# Side-chain replacements in a nanobody against fungal cytochrome c oxidase subunit 6

The target is mitochondrial cytochrome c oxidase subunit 6 from fungi.

Target sequence: MSHSQDRNNFESFNEKYEKFFKNVEDLFELQRGLNNAFAYDFVPMPSVIEEALRAARRVNDFPTAVRIFEGIKHKVKNKKQYQQYLDELKSLREELGISLKEELM

Starting nanobody, numbered sequentially along the chain: EVQLVESGGGLVQPGGSLRLSCAASGRTFSRLNMGWFRQAPGQEREFVALIRYYNGRTDYSDSAKGRFTISRDNAKNTVYLQMNSLKPEDTGVYFCAAVYLPSDDWDYWGQGTQVTVSS

Modelled complex:
Amino acid sequence: MSHSQDRNNFESFNEKYEKFFKNVEDLFELQRGLNNAFAYDFVPMPSVIEEALRAARRVNDFPTAVRIFEGIKHKVKNKKQYQQYLDELKSLREELGISLKEELM
Amino acid sequence: EVQLVESGGGLVQPGGSLRLSCAASGRTFSRLNMGWFRQAPGQEREFVALIRYYNGRTDYSDSAKGRFTISRDNAKNTVYLQMNSLKPEDTGVYFCAAVYLPSDDWDYWGQGTQVTVSS
């Protein structure tokens, strides 16, 4: 499946959304960006997720931060892949004070 | 596509040091998690060290902790393994590995470089 065009599209996708989320300061634009990014057949890389989570913190919208992790959970293939994302983002979640949906029950 | 080429292996006395290098080709090196594995004759390949692209955090096997240091230089598309206080038990072929997350396994492997620790 992988060839240079598909890899370029994935790289461009991640670069685009890293920049977008880094610069967004408005909840409506944040949510639109999340809808668009998660509509791709790509799973956004942890660096994109970081910028989206920091944006959610900037706009002070905790539900969006929870939604981001729920989005990753549903886009990855299995629990092992979801755990990989949780491990990659652990320090960030602690820094930002983010609880996962399963932790709120 | 990612290609990995290891170098820096050789013969060294117990207590000595070696620095392994893994040169990666590809535009996306800065987005790869990188690792080192090793394999002694007749043994399964075993994990040695991991460095993450995202936050640079590292993980080590119990046998490597305190003696080995993994690092990366994104400008040179290179990952390193500094091995100190080498023991005969460290002898084996050392492989560089790489993966984009999410994945079930390591996607890219080098050819390996031989490390021999002997008097």
């Amino acid at each position: 499946m992988s060839h240079s065009q598909d890899r370029n599209n994935f790289e461009s996708f991640n670069e685009k959304y890293e920049k977008f989320f880094k610069n967004v300061e408005d909840l409506f634009e944040l949510q639109r960006g999340l809808n668009n990014a998660f509509a791709y057949d790509f799973v956004p890389m942890p660096s994109v997720i970081e910028e989206a989570l920091r944006a959610a913190r900037r706009v002070n919208d905790f539900p969006t931060a929870v939604r981001i992790f729920e989005g990753i959970k549903h886009k990855v293939k299995n629990k092992k892949q979801y755990q990989q994302y949780l491990d990659e983002l652990k320090s960030l979640r602690e820094e930002l004070g983010i609880s996962l949906k399963e932790e709120l029950m | 596509e990612v290609q990995l080429v290891e170098s820096g292996g050789g013969l060294v006395q117990p207590g000595g040091s070696l620095r392994l290098s893994c040169a990666a080709s590809g535009r996306t090196f800065s987005r790869l998690n990188m690792g080192w594995f090793r394999q002694a004759p007749g043994q399964e390949r075993e994990f040695v060290a991991l460095i993450r692209y995202y936050n640079g955090r590292t993980d080590y096997s119990d046998s490597a902790k305190g003696r080995f240091t993994i690092s990366r230089d994104n400008a040179k598309n290179t990952v390193y393994l500094q091995m100190n206080s080498l023991k005969p038990e460290d002898t084996g072929v050392y492989f560089c590995a790489a993966v984009y997350l999410p994945s079930d396994d390591w996607d890219y492997w080098g050819q390996g470089t031989q490390v021999t620790v002997s008097s």

All structures and outcomes here are computational predictions, and none comes from an assay.

## Step 1. Arg31 to Glu

Arg31, in the binder's CDR1, forms a salt bridge with the target's Glu18 and rests against Met45. Replacing it with Glu gives what is probably a much worse binder.

The variant cannot be placed reliably on the target. Reversing the charge likely turns attraction to Glu18 into repulsion. The starting sequence remains the working design.

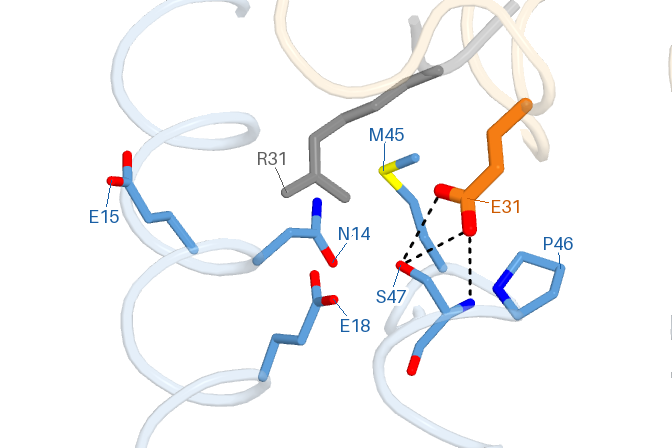
Arg31 to Glu near the target's Glu15, Glu18 and Met45, with the old side chain gray, the new one orange and target residues blue. These views use one predicted model apiece and draw its polar contacts as dashes; some don't hold up in repeat predictions, and the text doesn't count them.

## Step 2. Asn55 to Ser

The binder's Asn55, in CDR2, only grazes the target's Glu88. Our model estimates that replacing it with Ser boosts binding.

Ser55 hydrogen-bonds to Glu88 through both backbone and side chain, perhaps because the shorter residue fits closer to the carboxylate. This seems to outweigh losses elsewhere: the binder's Asn33 gives up its bond to Glu88, and Tyr53 loses part of its contact with the target's Ser47. Ser55 enters the working design.

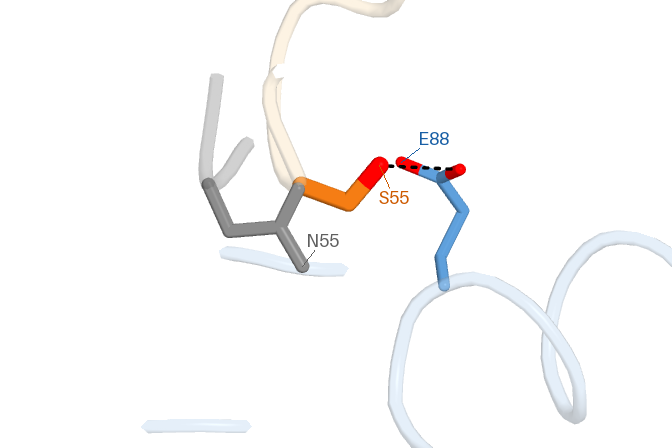
Asn55 to Ser beside the target's Glu88.

## Step 3. Tyr53 to Leu

Tyr53 of CDR2 lies against the target's Met45 and Pro46 and hydrogen-bonds to the backbone of Ser47. With Leu in its place, predicted binding falls.

No dependable bound arrangement emerges. Leucine is hydrophobic but has neither a flat ring nor a hydroxyl, and either may matter here. Tyr53 stays.

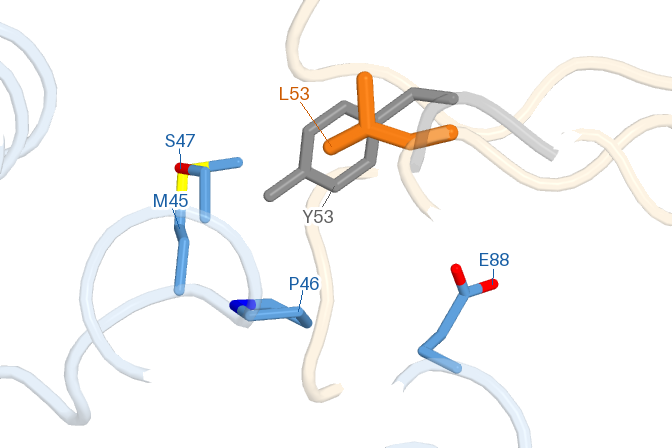
Tyr53 to Leu, with the target's Met45, Pro46 and Ser47.

## Step 4. Ser103 to Asn

Ser103, in CDR3, makes a backbone hydrogen bond to the target's Gln84. Introducing Asn here brings a large improvement in predicted binding.

Asn103 has no persistent contact with the target, so its own interactions do not explain the gain. Elsewhere, the binder's Tyr53 recovers its full contact with Ser47 and Leu101 reaches Phe10, while Pro102 withdraws from Val43, Gln81 and Tyr85. The replacement may act indirectly, by changing how the loop settles. Asn103 is carried forward.

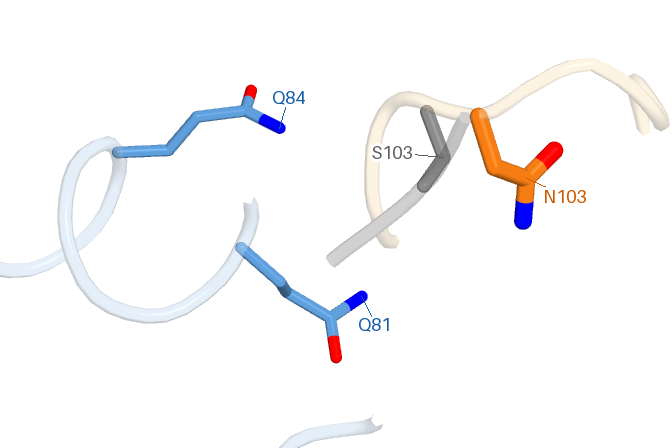
Ser103 to Asn near the target's Gln81 and Gln84.

## Step 5. Tyr100 to Trp

Tyr100 of CDR3 sits among the target's Arg7, Phe10, Glu11 and Met45, and hydrogen-bonds to Glu11. Taken on its own, replacement with Trp appears binding-neutral in the prediction.

Trp100 still covers Phe10, Glu11 and Met45, but loses the hydrogen bond and the contact with Arg7. A broad aromatic surface thus seems more important than the hydroxyl. The working design retains Tyr100.

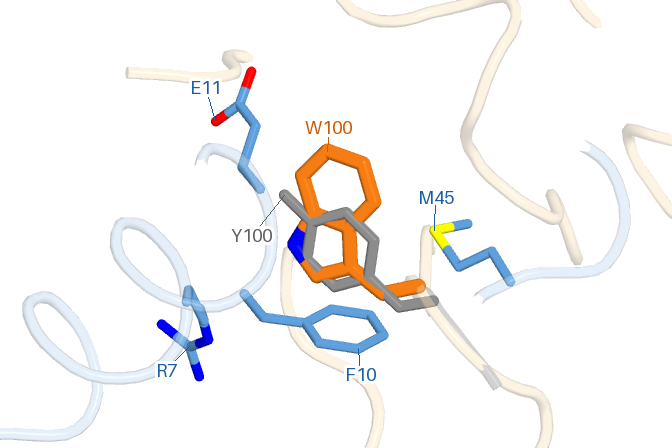
Tyr100 to Trp among the target's Arg7, Phe10, Glu11 and Met45.

## Step 6. Tyr54 to Ala, Leu101 to Ile and Tyr108 to Pro

Tyr54 of CDR2 contacts the target's Pro46, Ser47, Glu50, Glu88 and Leu89, with a hydrogen bond to Glu50. In CDR3, Leu101 touches Phe10 and Tyr85, while Tyr108 leans on Arg7 and hydrogen-bonds to it. With Ala, Ile and Pro at these respective positions, the binder's predicted hold loosens greatly.

The modelled complex is too uncertain to yield contacts. Alanine removes a large ring, isoleucine moves a branch next to the backbone, and proline constrains the chain. Any of these could contribute, and none is adopted.

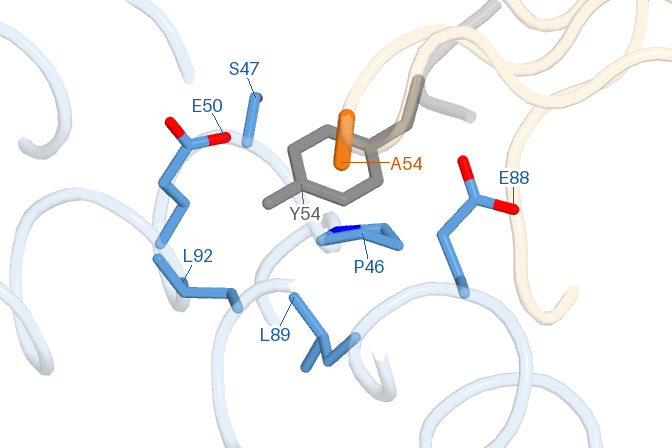
Tyr54 to Ala, with the target's Pro46, Ser47, Glu50, Glu88 and Leu89.

## Step 7. Pro102 to Gly

In the working design, Pro102 of CDR3 makes only glancing contact with the target's Gln84. Changing it to Gly yields a binder predicted to be worse.

Gly102 merely brushes Lys77, Gln81 and Gln84. The binder's Leu101 moves from Phe10 to Pro46 and Gln84, and Arg27 gains a hydrogen bond to Ser12, but Tyr100 loses its contact with Arg7 and Tyr108 its bond to that residue. With these neighbors, proline may help hold the loop in a useful shape. It is retained.

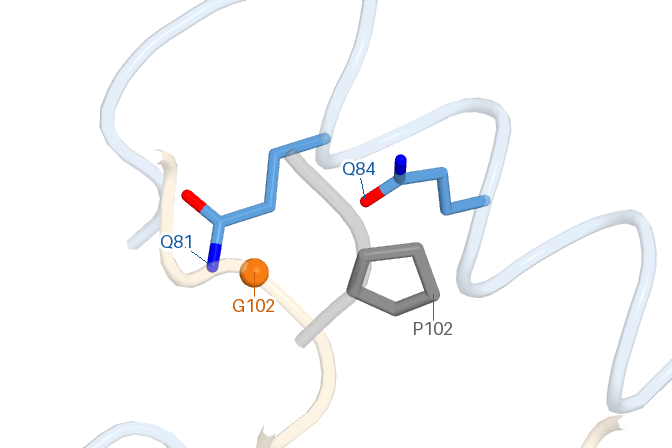
Pro102 to Gly near the target's Gln81 and Gln84, with the old binder laid onto the new pose.

## Step 8. Tyr100 to Gln

The binder's Tyr100, which spans the target's Arg7, Phe10, Glu11 and Met45, is now replaced with Gln. The model estimates that this greatly diminishes binding.

Gln100 reaches only Phe10, and neighboring Leu101 loses the target's Tyr85. A flexible polar chain apparently cannot cover the surface that Tyr and Trp both occupy. The working design is unchanged.

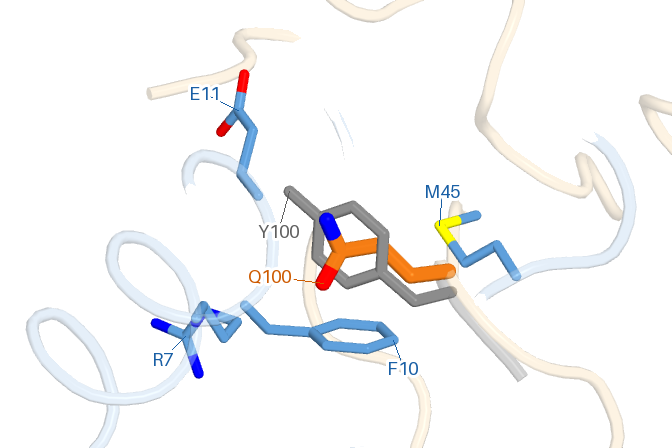
Tyr100 to Gln, with the target's Arg7, Phe10, Glu11 and Met45.

## Step 9. Ser55 to Phe, Leu101 to Thr and Tyr108 to Leu

The binder's Ser55 hydrogen-bonds to the target's Glu88, Leu101 meets Phe10 and Tyr85, and Tyr108 engages Arg7. With Phe55, Thr101 and Leu108 in place, computed binding falls sharply.

The binder finds no well-defined position. Phe55 and Leu108 both lack the hydroxyls of the residues they replace, and Thr101 offers less hydrophobic surface to its aromatic partners. Their shares of the loss cannot be separated, and all are set aside.

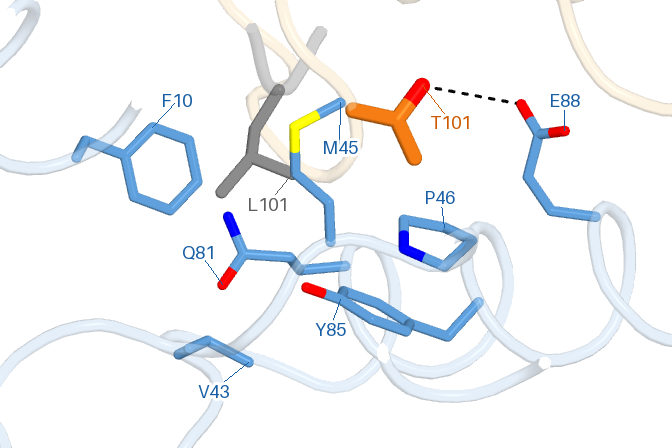
Leu101 to Thr, with target residues including Phe10, Pro46 and Tyr85.

## Step 10. Tyr54 to Gln, Arg57 to Lys and Tyr108 to Ala

The binder's Tyr54 bridges the target's Pro46 and Glu88 regions, Arg57 of CDR2 lightly touches Asp87 and Glu88, and Tyr108 lies against Arg7. Introducing Gln54, Lys57 and Ala108 together produces a steep decline in predicted binding.

Again the bound geometry is uncertain. Losing both aromatic rings is a plausible cause, although a contribution from Lys57 cannot be excluded. None of the replacements is kept.

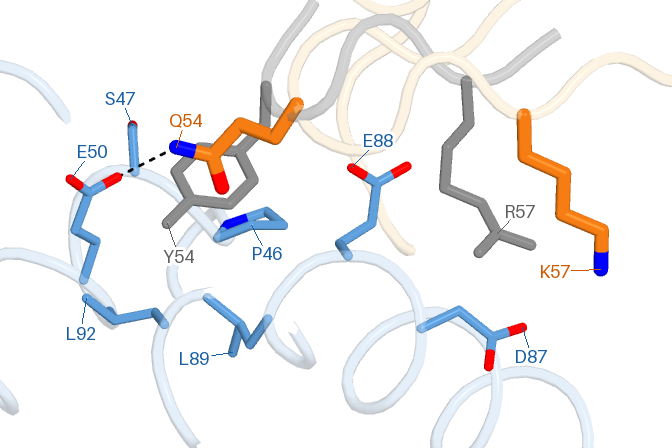
Tyr54 to Gln and Arg57 to Lys, with target residues including Pro46, Glu50, Asp87 and Glu88.

## Step 11. Arg52 to Lys

Arg52 of CDR2 lies along the target's Glu88, forms a salt bridge with it and hydrogen-bonds to Gln84. By itself, replacement with Lys appears to strongly disfavor modelled binding.

Lys52 still touches Glu88 but makes neither polar interaction. CDR3 also shifts: Leu101 trades Phe10 for Pro46 and Gln84, Pro102 meets Val43, and Asp107 leaves Arg7. Positive charge alone seems insufficient, probably because arginine's longer, forked side chain can bond to both partners at once. Arg52 stays.

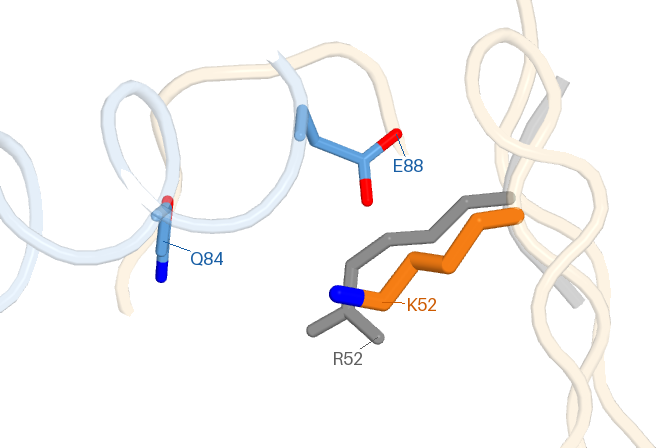
Arg52 to Lys beside the target's Gln84 and Glu88.

## Step 12. Tyr54 to Leu

The binder's Tyr54 extends from the target's Pro46 and Ser47 to Glu88 and Leu89, and hydrogen-bonds to Glu50. With Leu here, the computed hold on the target loosens considerably.

Leu54 preserves most of these contacts and adds a backbone hydrogen bond to Glu88, but loses Leu89 and the bond to Glu50. In CDR3, Asp107 loses its contact with Arg7, and Tyr108 its hydrogen bond there. Tyrosine's reach and hydroxyl appear to matter beyond simple hydrophobic contact, and it is retained.

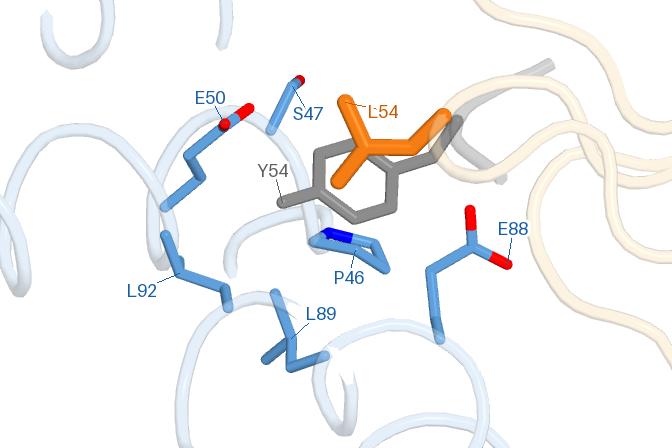
Tyr54 to Leu among the target's Pro46, Ser47, Glu50, Glu88 and Leu89.

## Step 13. Tyr54 to Arg

The same tyrosine, flanked by the target's acidic Glu50 and Glu88, is replaced with Arg. The prediction points to a far worse binder.

No trustworthy complex is obtained. Arginine could in principle pair with either glutamate, but it probably substitutes poorly for a ring against Pro46 and Leu89. The working design keeps Tyr54.

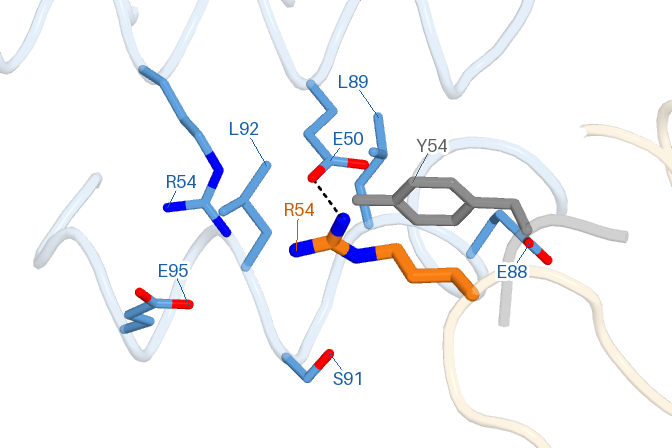
The binder's Tyr54 to Arg, with target residues including Glu50, Glu88, Leu89 and the target's own Arg54.

## Step 14. Tyr100 to Ser

The binder's Tyr100 covers the target's Phe10 and Met45, touches Arg7 and bonds to Glu11. Substituting Ser is estimated to diminish binding.

Like Gln100, Ser100 contacts only Phe10, again suggesting that the ring matters. Leu101 loses the target's Tyr85, but Pro102 picks it up and Asp105 forms a salt bridge with Lys77. These gains may explain why the decline is smaller than with Gln. Ser100 is not adopted.

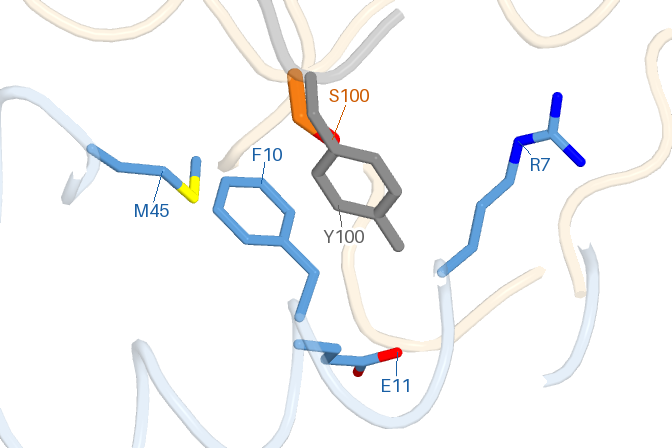
Tyr100 to Ser, with the target's Arg7, Phe10, Glu11 and Met45.

## Step 15. Tyr100 to Trp, Leu101 to Phe and Pro102 to Gly

These consecutive CDR3 residues meet different surfaces: Tyr100 the target's Arg7, Phe10, Glu11 and Met45, Leu101 its Phe10 and Tyr85, and Pro102 just the edge of Gln84. With Trp100, Phe101 and Gly102 in place, predicted binding rises.

Trp100 covers Phe10, Glu11 and Met45, while Phe101 nestles against Pro46, Gln84, Tyr85 and Glu88. The backbone of Gly102 hydrogen-bonds to Gln81, and Asp104 gains a salt bridge with Lys77, although Tyr108 loses its bond to Arg7.

Alone, Trp100 is predicted to be neutral and Gly102 unfavorable. Glycine's flexibility may let the larger rings settle, but Phe101 is not tested separately, so the gain belongs to the combination. All three enter the working design.

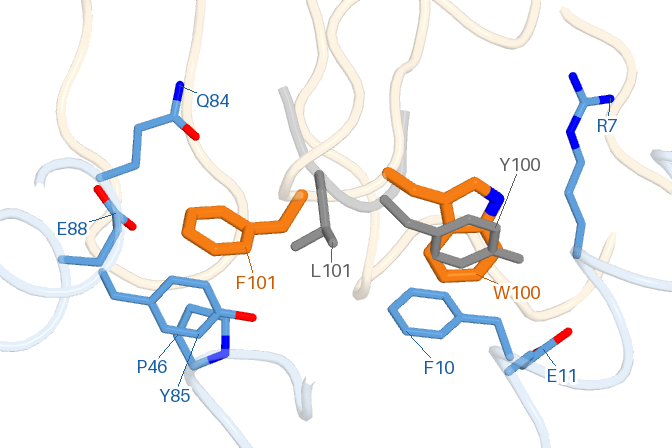
Leu101 to Phe and Tyr100 to Trp, with target residues including Phe10, Glu11, Pro46, Gln84 and Tyr85.

## Step 16. Tyr54 to Ile

In the updated working design, Tyr54 still contacts the target's Pro46, Ser47, Glu88 and Leu89 and bonds to Glu50. Introducing Ile leads to a large decline in expected binding.

The binder's placement becomes unreliable. Like leucine, isoleucine lacks the ring and hydroxyl that this site seems to need. Tyr54 remains.

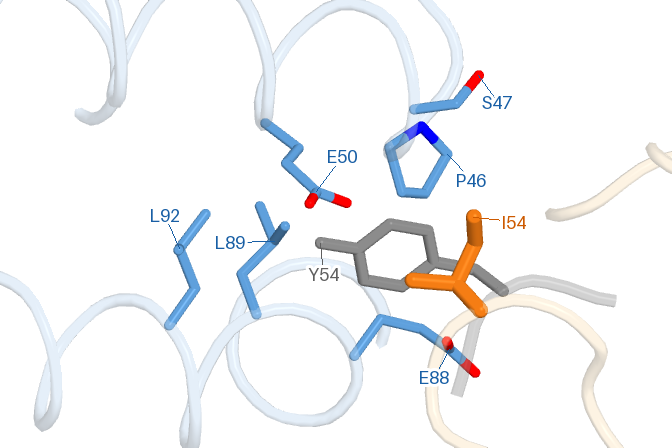
Tyr54 to Ile, with the target's Pro46, Ser47, Glu50, Glu88 and Leu89.

## The resulting design and what the target favors

The best design is that of step 15, which carries Ser55, Trp100, Phe101, Gly102 and Asn103. It is predicted to bind far better than the starting nanobody, with a confidently modelled interface.

Final sequence: EVQLVESGGGLVQPGGSLRLSCAASGRTFSRLNMGWFRQAPGQEREFVALIRYYSGRTDYSDSAKGRFTISRDNAKNTVYLQMNSLKPEDTGVYFCAAVWFGNDDWDYWGQGTQVTVSS

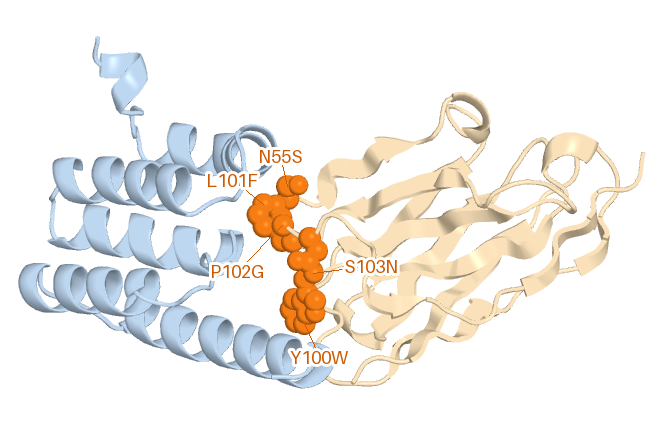
The final complex, with the target pale blue, the binder pale orange and side chains that differ from the start as orange spheres.

The predictions favor aromatic side chains over the target's largely helical surface around Met45 and Pro46. The binder's Tyr54 is especially demanding, since it combines ring contact with a hydrogen bond to Glu50, and Tyr53 suits the adjoining Ser47. Position 100 accepts Tyr or Trp against Phe10, Glu11 and Met45. Phe101 fits between Pro46 and Tyr85 when accompanied by Trp100 and Gly102.

Around these rings, the predictions favor well-matched polar partners: Arg52 and the small Ser55 for the target's Glu88, and Arg31 for Glu18. The final model also pairs the binder's Arg57 with Glu88, Asp104 with Lys77, and Glu1 and Asp107 with Arg7, though no step isolates these pairs. Asn103 is favored despite lacking a steady contact, perhaps through loop shape.

The replacements to avoid, on this computed evidence, are an acid at 31, Lys at 52, Leu at 53, Leu, Ile or Arg at 54, Gln or Ser at 100, and Gly at 102 without the accompanying changes in CDR3.